# Mutating a minibinder against a Bacillaceae DUF192 domain-containing protein

Target, a DUF192 domain-containing protein: MPKNSKLELNLTIPFTIKKANTFATRLKGLMFRKKPLIQEGLWITPCNSIHMCFMNFPIDVAFLNKNNQIVKLINNLQPWRFVAPVTDAYSVLELPAGVIEEFKLEIGQILDL

Starting binder: QPRRLRHLRIRRERDVSGLTPAEANAIIAEEAARLERAARRFLPGRRVHLVARFTDLATGESWTEDFTFEVV

Here is the predicted structure of the unmutated complex.
Amino acid sequence: MPKNSKLELNLTIPFTIKKANTFATRLKGLMFRKKPLIQEGLWITPCNSIHMCFMNFPIDVAFLNKNNQIVKLINNLQPWRFVAPVTDAYSVLELPAGVIEEFKLEIGQILDL
Amino acid sequence: QPRRLRHLRIRRERDVSGLTPAEANAIIAEEAARLERAARRFLPGRRVHLVARFTDLATGESWTEDFTFEVV
């Protein structure tokens, strides 16, 4: 390889990501849902904090800035917990528990949503 | 409003300066193996896609390899 070379990896993973961008959908999130997320996720925007009230399963969470770059990750966030507002976060992506570890999501990676 | 299909797409970068072609290909193979293993847990019966793009930052020249995995 040349002495100044970069490898860019773009992974396309067929989770169905729904967008929650209205007051009602942002407020509801995944509340009262009985089944865990299966091959799907919820992208909440604008949003910089999370509560897990009335949740029935854990989730993985990515906080994103305005460029959809990961600024904070929380593995296996349990029901009845919350995360205070995250500096520089503009949106939140809620994913099946275990996805962060298995797909190696890391702070600084950019998501295309 | 037009409906838009959203999949999870992840972009990440690695510095590969000075690596041999074999070493660079090993990085891609490791990423592909990890993707296949993760997809087997979360996406049985689906297809996942990996695009690897090499760029010589001095010239701007690039080339791309595409991989599609059917997860069993």
């Amino acid at each position: 390889m040349p002495k100044n070379s970069k490898l860019e990896l773009n992974l396309t993973i067929p989770f169905t990501i729904k967008k929650a961008n209205t007051f009602a959908t942002r407020l509801k999130g995944l509340m009262f849902r009985k089944k865990p997320l299966i091959q799907e996720g919820l992208w909440i925007t604008p949003c910089n904090s999370i509560h897990m009230c009335f949740m029935n399963f854990p989730i993985d969470v990515a906080f994103l800035n305005k460029n959809n770059q990961i600024v904070k990750l929380i593995n296996n966030l349990q029901p009845w917990r919350f995360v205070a507002p995250v500096t520089d976060a503009y949106s939140v992506l809620e994913l099946p528990a275990g996805v962060i570890e298995e797909f190696k999501l890391e702070i600084g990676q950019i998501l295309d949503l | 409003q037009p409906r838009r299909l959203r999949h999870l797409r992840i972009r990440r970068e690695r510095d590969v300066s000075g690596l041999t072609p074999a070493e660079a290909n090993a990085i891609i193979a490791e990423e592909a193996a990890r993707l296949e293993r993760a997809a087997r847990r979360f996406l049985p019966g689906r297809r996942v896609h990996l695009v690897a793009r090499f760029t010589d930052l001095a010239t701007g020249e690039s080339w791309t390899e595409d991989f599609t995995f059917e997860v069993v």

All structures and binding outcomes here are computed predictions, not measurements.

## I10F, V51S, A52V

Binder strand residue I10 touches target I13, L105, Q109 and L111. On the binder's second strand, V51 pairs with target N10 and A52 makes little contact. Does binding go down after these mutations?

Prediction: Yes, it goes down, so the starting design remains the incumbent. F10 reaches target F103, while binder R12 loses its hydrogen bonds to target F103 and K104. The larger ring may crowd this region.

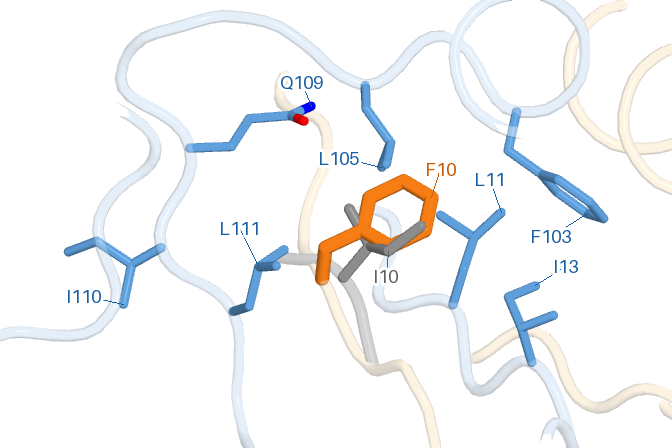
I10F (old side chain gray, new orange) among target residues in blue, including I13, F103, L105 and L111. The close-ups each come from a single predicted structure, whose polar contacts are dashed; a bond that most other predictions lack is treated as absent in the text.

## A38K, R46E, A52S, L57M

Binder helix residue A38 meets target E102 and F103, R46 hydrogen-bonds to target P14 and Q39, A52 is peripheral, and L57 touches target N4 and K6. Is this variant a stronger or weaker binder?

Prediction: Much weaker. K38 loses target F103 and E46 loses the hydrogen bonds. These are likelier causes than S52 or M57, whose contacts are unchanged.

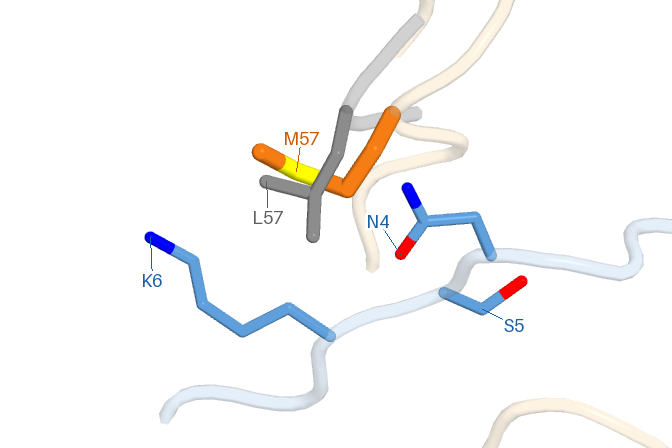
L57M beside target N4, S5 and K6.

## H7Y, E13Y, L35E, T55R

Binder H7 touches target P14, E13 forms a salt bridge with target K6, and T55 pairs with that lysine's backbone. Helix residue L35 rests on target L11 and F103. Would these mutations compromise the binder's hold?

Prediction: Yes, severely. The salt bridge disappears and E35 loses target F103. Placing a carboxylate against a hydrophobic surface is probably costly.

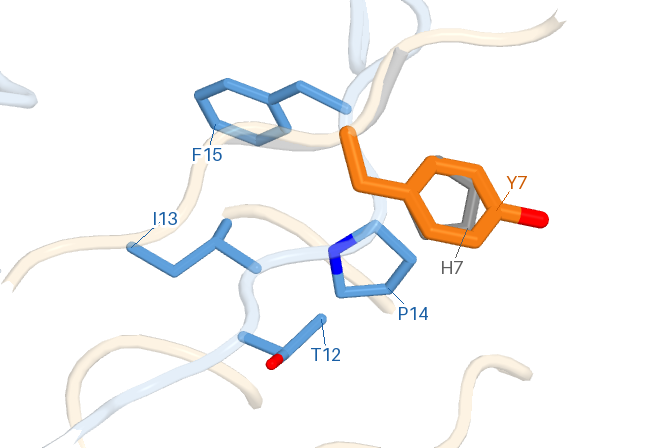
H7Y near target T12 and P14.

## S17M, G18Y, A38R

Binder loop residue S17 hydrogen-bonds to target K3 and S5, and G18 to target P2. A38 faces target E102 and F103. Is this variant expected to enhance or reduce affinity?

Prediction: To reduce it greatly. No reliable bound arrangement emerges, so contacts cannot explain the result.

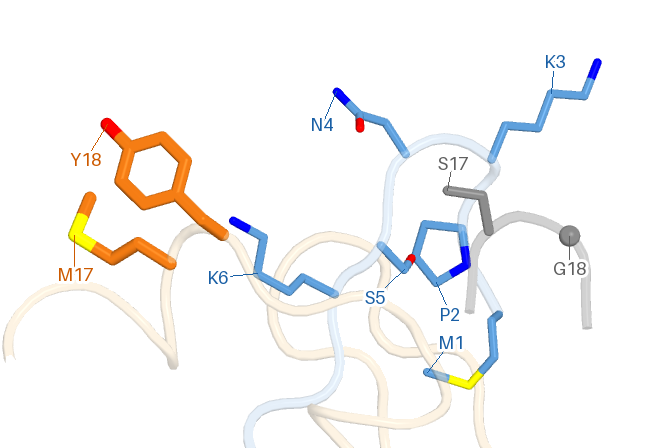
S17M and G18Y, overlaid on the incumbent's pose, beside target M1 through K6.

## L8W, I10R, R14A, D15S

On the binder's first strand, L8 and I10 both touch target I13 and L111, R14 pairs with target L7, and D15 grazes target S5. What happens to binding with these mutations?

Prediction: It decreases sharply, although W8 reaches target L95, V99, F103 and L105. R10 trades hydrophobic contacts for hydrogen bonds to the target backbone, and A14 loses its strand pairing. Those losses may outweigh the added contacts.

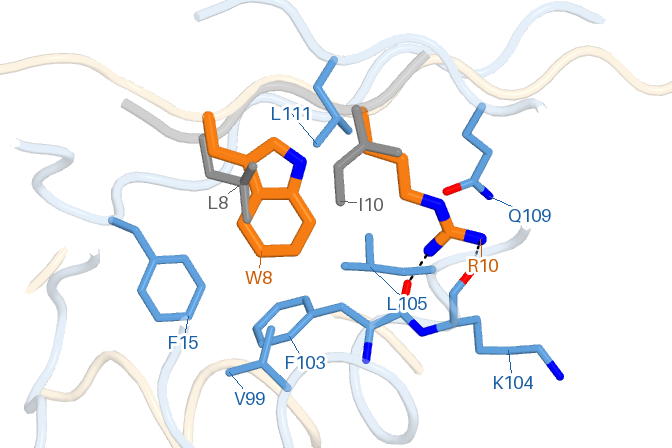
L8W and I10R near target F15, V99, F103, K104 and L111.

## I10T, G18S, H49M

Binder I10 sits among target I13, L105, Q109 and L111, while G18 and H49 form backbone hydrogen bonds with target P2 and T12, respectively. Does binding fall in this variant?

Prediction: Yes, steeply. T10 and M49 keep their backbone pairing, but T10 nestles against only target L111, and S18 loses steady contact. Threonine is probably too polar for this hydrophobic site.

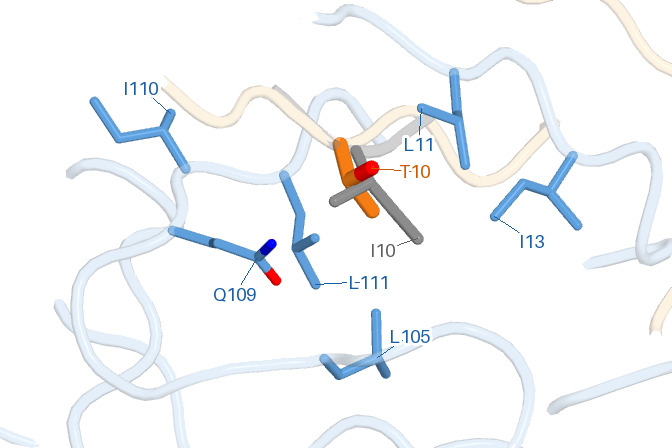
I10T among target I13, L105, Q109 and L111.

## F42A, L43G, R46E, V51T

At the end of the binder helix, F42 covers target F15, P96, G98, V99, E102 and F103. L43 and R46 engage target P14 and Q39, and V51 pairs with target N10. Would you call the result stronger or weaker?

Prediction: Far weaker. A42 touches only target P14, while G43 and E46 largely disengage. Stripping these side chains likely removes a hydrophobic anchor and its neighboring hydrogen bonds.

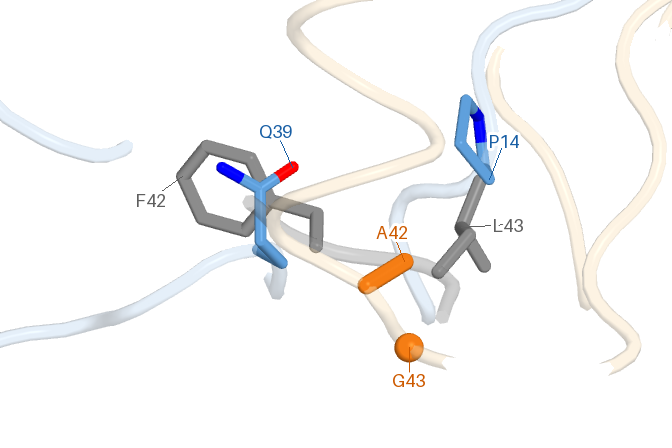
F42A and L43G near target P14 and Q39, with the old binder overlaid on the new pose.

## I10V, H49S, L57F

Binder I10 contacts target I13, L105, Q109 and L111, H49 pairs with target T12, and loop residue L57 lies against target N4 and K6. Are these mutations likely to loosen the hold?

Prediction: Unlikely; the hold probably tightens, and this variant becomes the incumbent. V10 keeps its partners except target I13, S49 preserves the pairing, and F57 adds target S5. Valine may fit because, like isoleucine, it is nonpolar and beta-branched, but no single mutation can be credited.

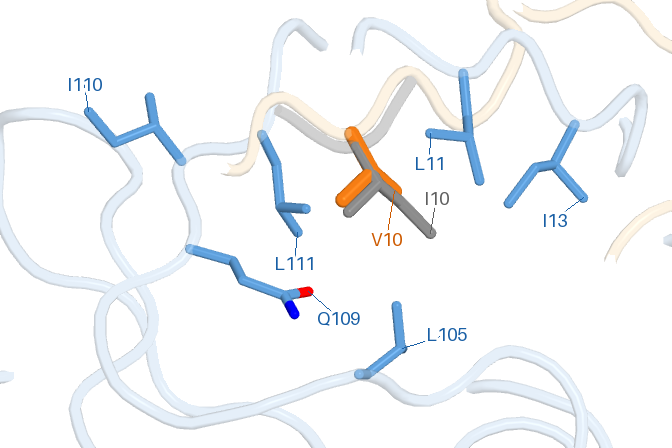
I10V beside target I13, L105, Q109 and L111.

## G18A, R41A, F42L

In the incumbent, G18 has no lasting target contact, R41 forms a salt bridge with target E102, and F42 covers the patch around target F15 and V99. Should these mutations raise or lower affinity?

Prediction: Lower it substantially. A41 loses the bridge, and L42 retains only target V99, E102 and F103. Leucine probably cannot replace the ring's broad surface, though the lost charge may also matter.

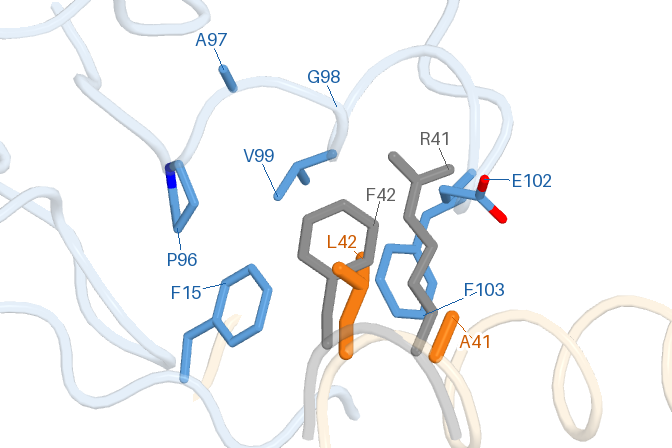
F42L and R41A facing target F15, P96, V99, E102 and F103.

## H7V, S17T, R34A, T55V

Binder H7 touches target P14, S17 now hydrogen-bonds to target N4 and S5, helix residue R34 lies near target K104, and T55 pairs with target K6. How does binding respond to these mutations?

Prediction: It increases, and all four carry forward into the incumbent. T17 adds hydrogen bonding to target S5, A34 removes a positive charge near target K104, and both valines preserve existing contacts. Reduced repulsion, a better-secured loop and valine's preference for strands could each contribute.

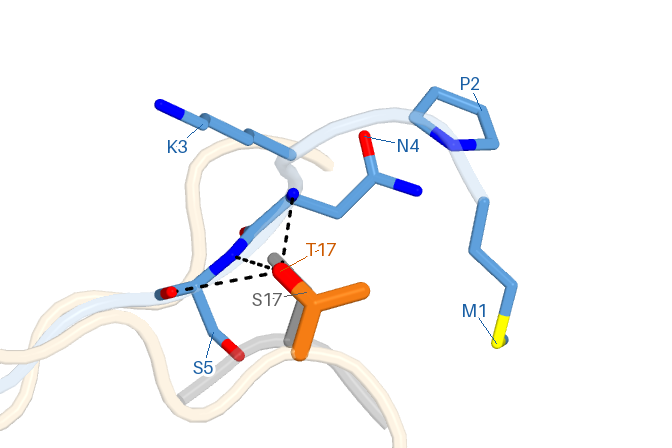
S17T alongside target M1 through S5.

## E13Y, F42I, L50W

Binder E13 forms a salt bridge with target K6, F42 spans a patch including target P96 through V99, and strand residue L50 touches target L9 and L11. Does binding drop after these mutations?

Prediction: Yes, by a lot. W50 keeps its partners, but Y13 loses the bridge and I42 no longer reaches target P96, A97 or G98. Either loss could be responsible.

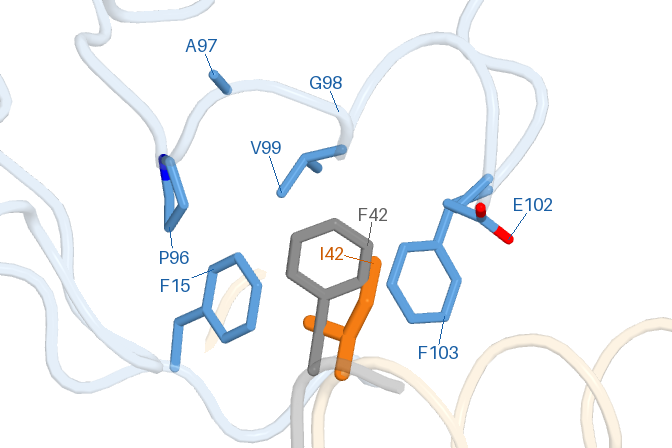
F42I against target F15, P96 through V99, and F103.

## R12N, T17I, P44L, F54M

Binder R12 pairs with target L9 and hydrogen-bonds to the backbone of target F103 and K104. T17 bonds to target N4 and S5, P44 bonds to target Q39, and F54 touches target S5 and L7. Does this variant bind more strongly or more weakly?

Prediction: Much more weakly. N12 disengages, I17 loses the loop's hydrogen bonds, and M54 loses target L7. Asparagine is probably too short to replace arginine, and isoleucine lacks threonine's hydroxyl.

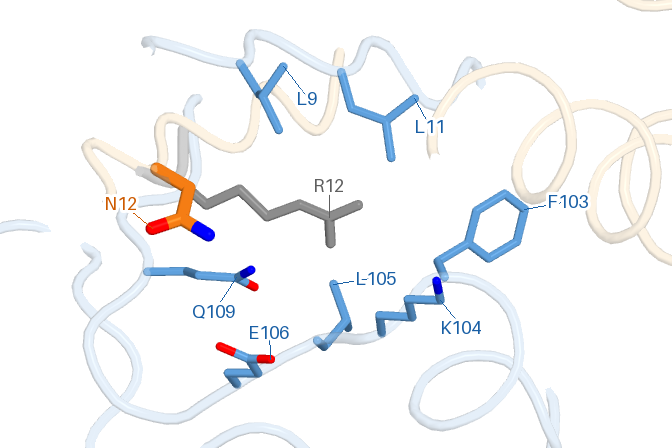
R12N near target L9, F103, K104 and Q109.

## T17P, A52V, F57R

Binder T17 hydrogen-bonds to target N4 and S5, A52 skims target E8 and L9, and F57 rests on target N4 and K6. Would these mutations undermine the hold?

Prediction: Yes, greatly. V52 settles against target L7 and L9, and R57 keeps its contacts, but P17 loses the hydrogen bonds. Proline has neither a hydroxyl nor a backbone NH, which may account for the decline.

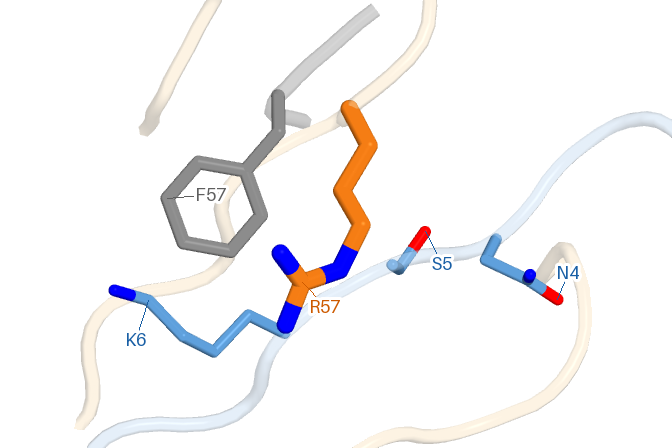
F57R next to target N4, S5 and K6.

## V7A, L8G, R11T, V55R

Along the binder's strands, V7 touches target P14, L8 touches target I13 and L111, and R11 and V55 pair with target I110 and K6, respectively. Do you expect affinity to be enhanced or reduced?

Prediction: Strongly reduced. Backbone pairing survives at these positions and T11 gains a hydrogen bond to target N10, but A7 and G8 lose their packing. The strand probably needs hydrophobic side chains as well as backbone bonds.

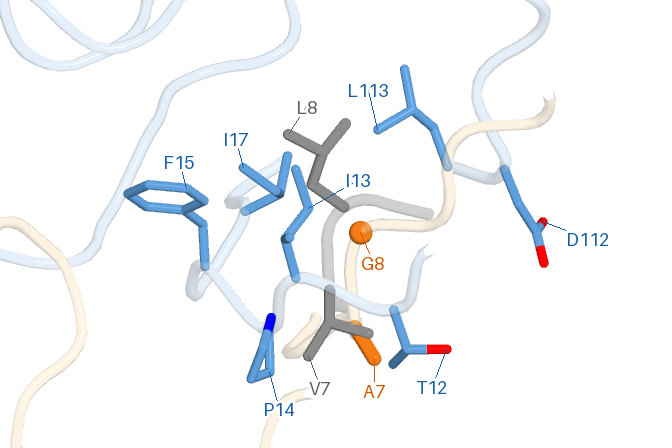
L8G and V7A near target I13, P14 and F15.

## L8W, R9E, F42L

Binder L8 contacts target I13 and L111, R9 lies against target T12 and D112, and F42 covers the patch around target V99. What becomes of binding in this variant?

Prediction: It falls sharply. The modelled complex is too uncertain to assign contacts. Repulsion between E9 and target D112 is one possible cause, as are the altered shapes at binder positions 8 and 42.

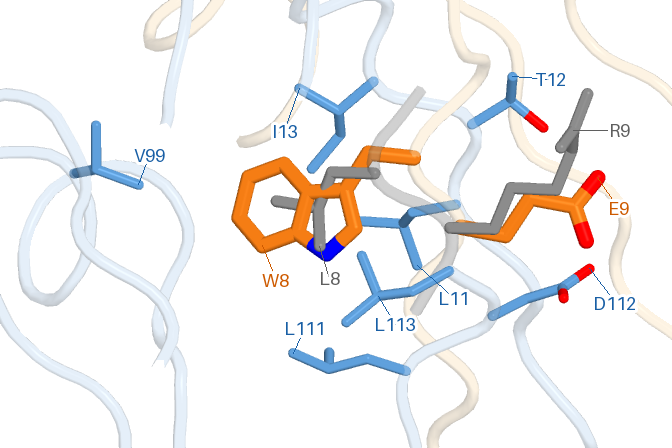
L8W and R9E with target T12, I13, L111 and D112.

## V10L, E13N, L43R

Binder V10 touches target L105, Q109 and L111, E13 forms a salt bridge with target K6, and loop residue L43 meets target I13, P14, F15 and Q39. Does binding decline with these mutations?

Prediction: Yes, steeply. L10 adds packing against target L11, but N13 loses the bridge and R43 merely brushes target Q39. Arginine likely suits that mostly nonpolar surface poorly.

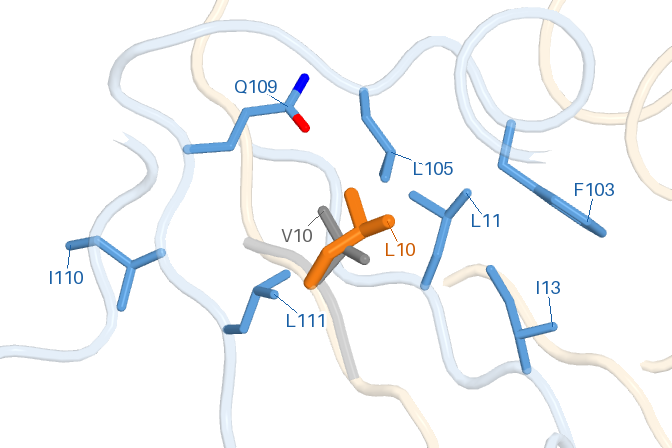
V10L among target L11, L105, Q109 and L111.

## R41L, V48N, V51L, D56E

Binder R41 forms a salt bridge with target E102. On the second strand, V48 touches target P14, V51 pairs with target N10, and D56 makes little contact. Is the resulting binder stronger or weaker?

Prediction: Far weaker. L41 loses the bridge, N48 puts a polar group against target P14, and L51 pairs with target T12 instead. That switch suggests a disturbed strand alignment.

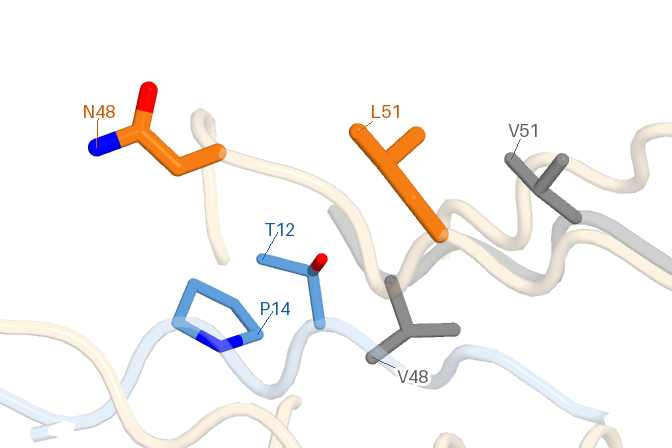
V51L and V48N near target T12 and P14, with the old binder overlaid on the new pose.

## H7V, I10V, S17T, R34A, H49S, T55V, L57F together

The best predicted design overall carries these seven mutations: QPRRLRVLRVRRERDVTGLTPAEANAIIAEEAAALERAARRFLPGRRVSLVARFVDFATGESWTEDFTFEVV

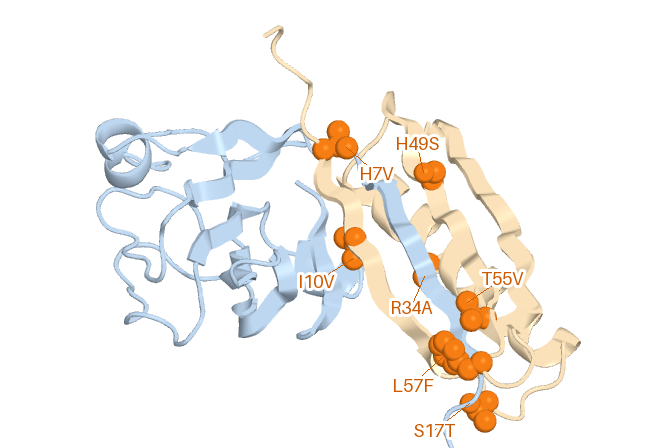
The final complex, with the target pale blue, the binder pale orange and side chains that differ from the start as orange spheres.

## What this target wants from a binder

The predictions favor two binder strands that pair with the target's N-terminal segment, supported by nonpolar side chains. These include leucine at binder position 8 and valine or isoleucine at 10, near target L111. On the binder helix and following loop, they favor L35, a small residue at 38, the ring of F42 and a hydrophobic L43.

The preferred polar contacts are binder R12 and R46 reaching the target backbone, a hydroxyl at binder position 17, and salt bridges from E13 to target K6 and from R41 to target E102. Removing the positive charge at binder position 34 may also help.

The predictions disfavor charged or polar residues on the hydrophobic patches, smaller replacements for binder F42, and changes that disrupt strand pairing or the loop's hydrogen bonds to target S5. Because every variant combines mutations, these single-position preferences remain inferences.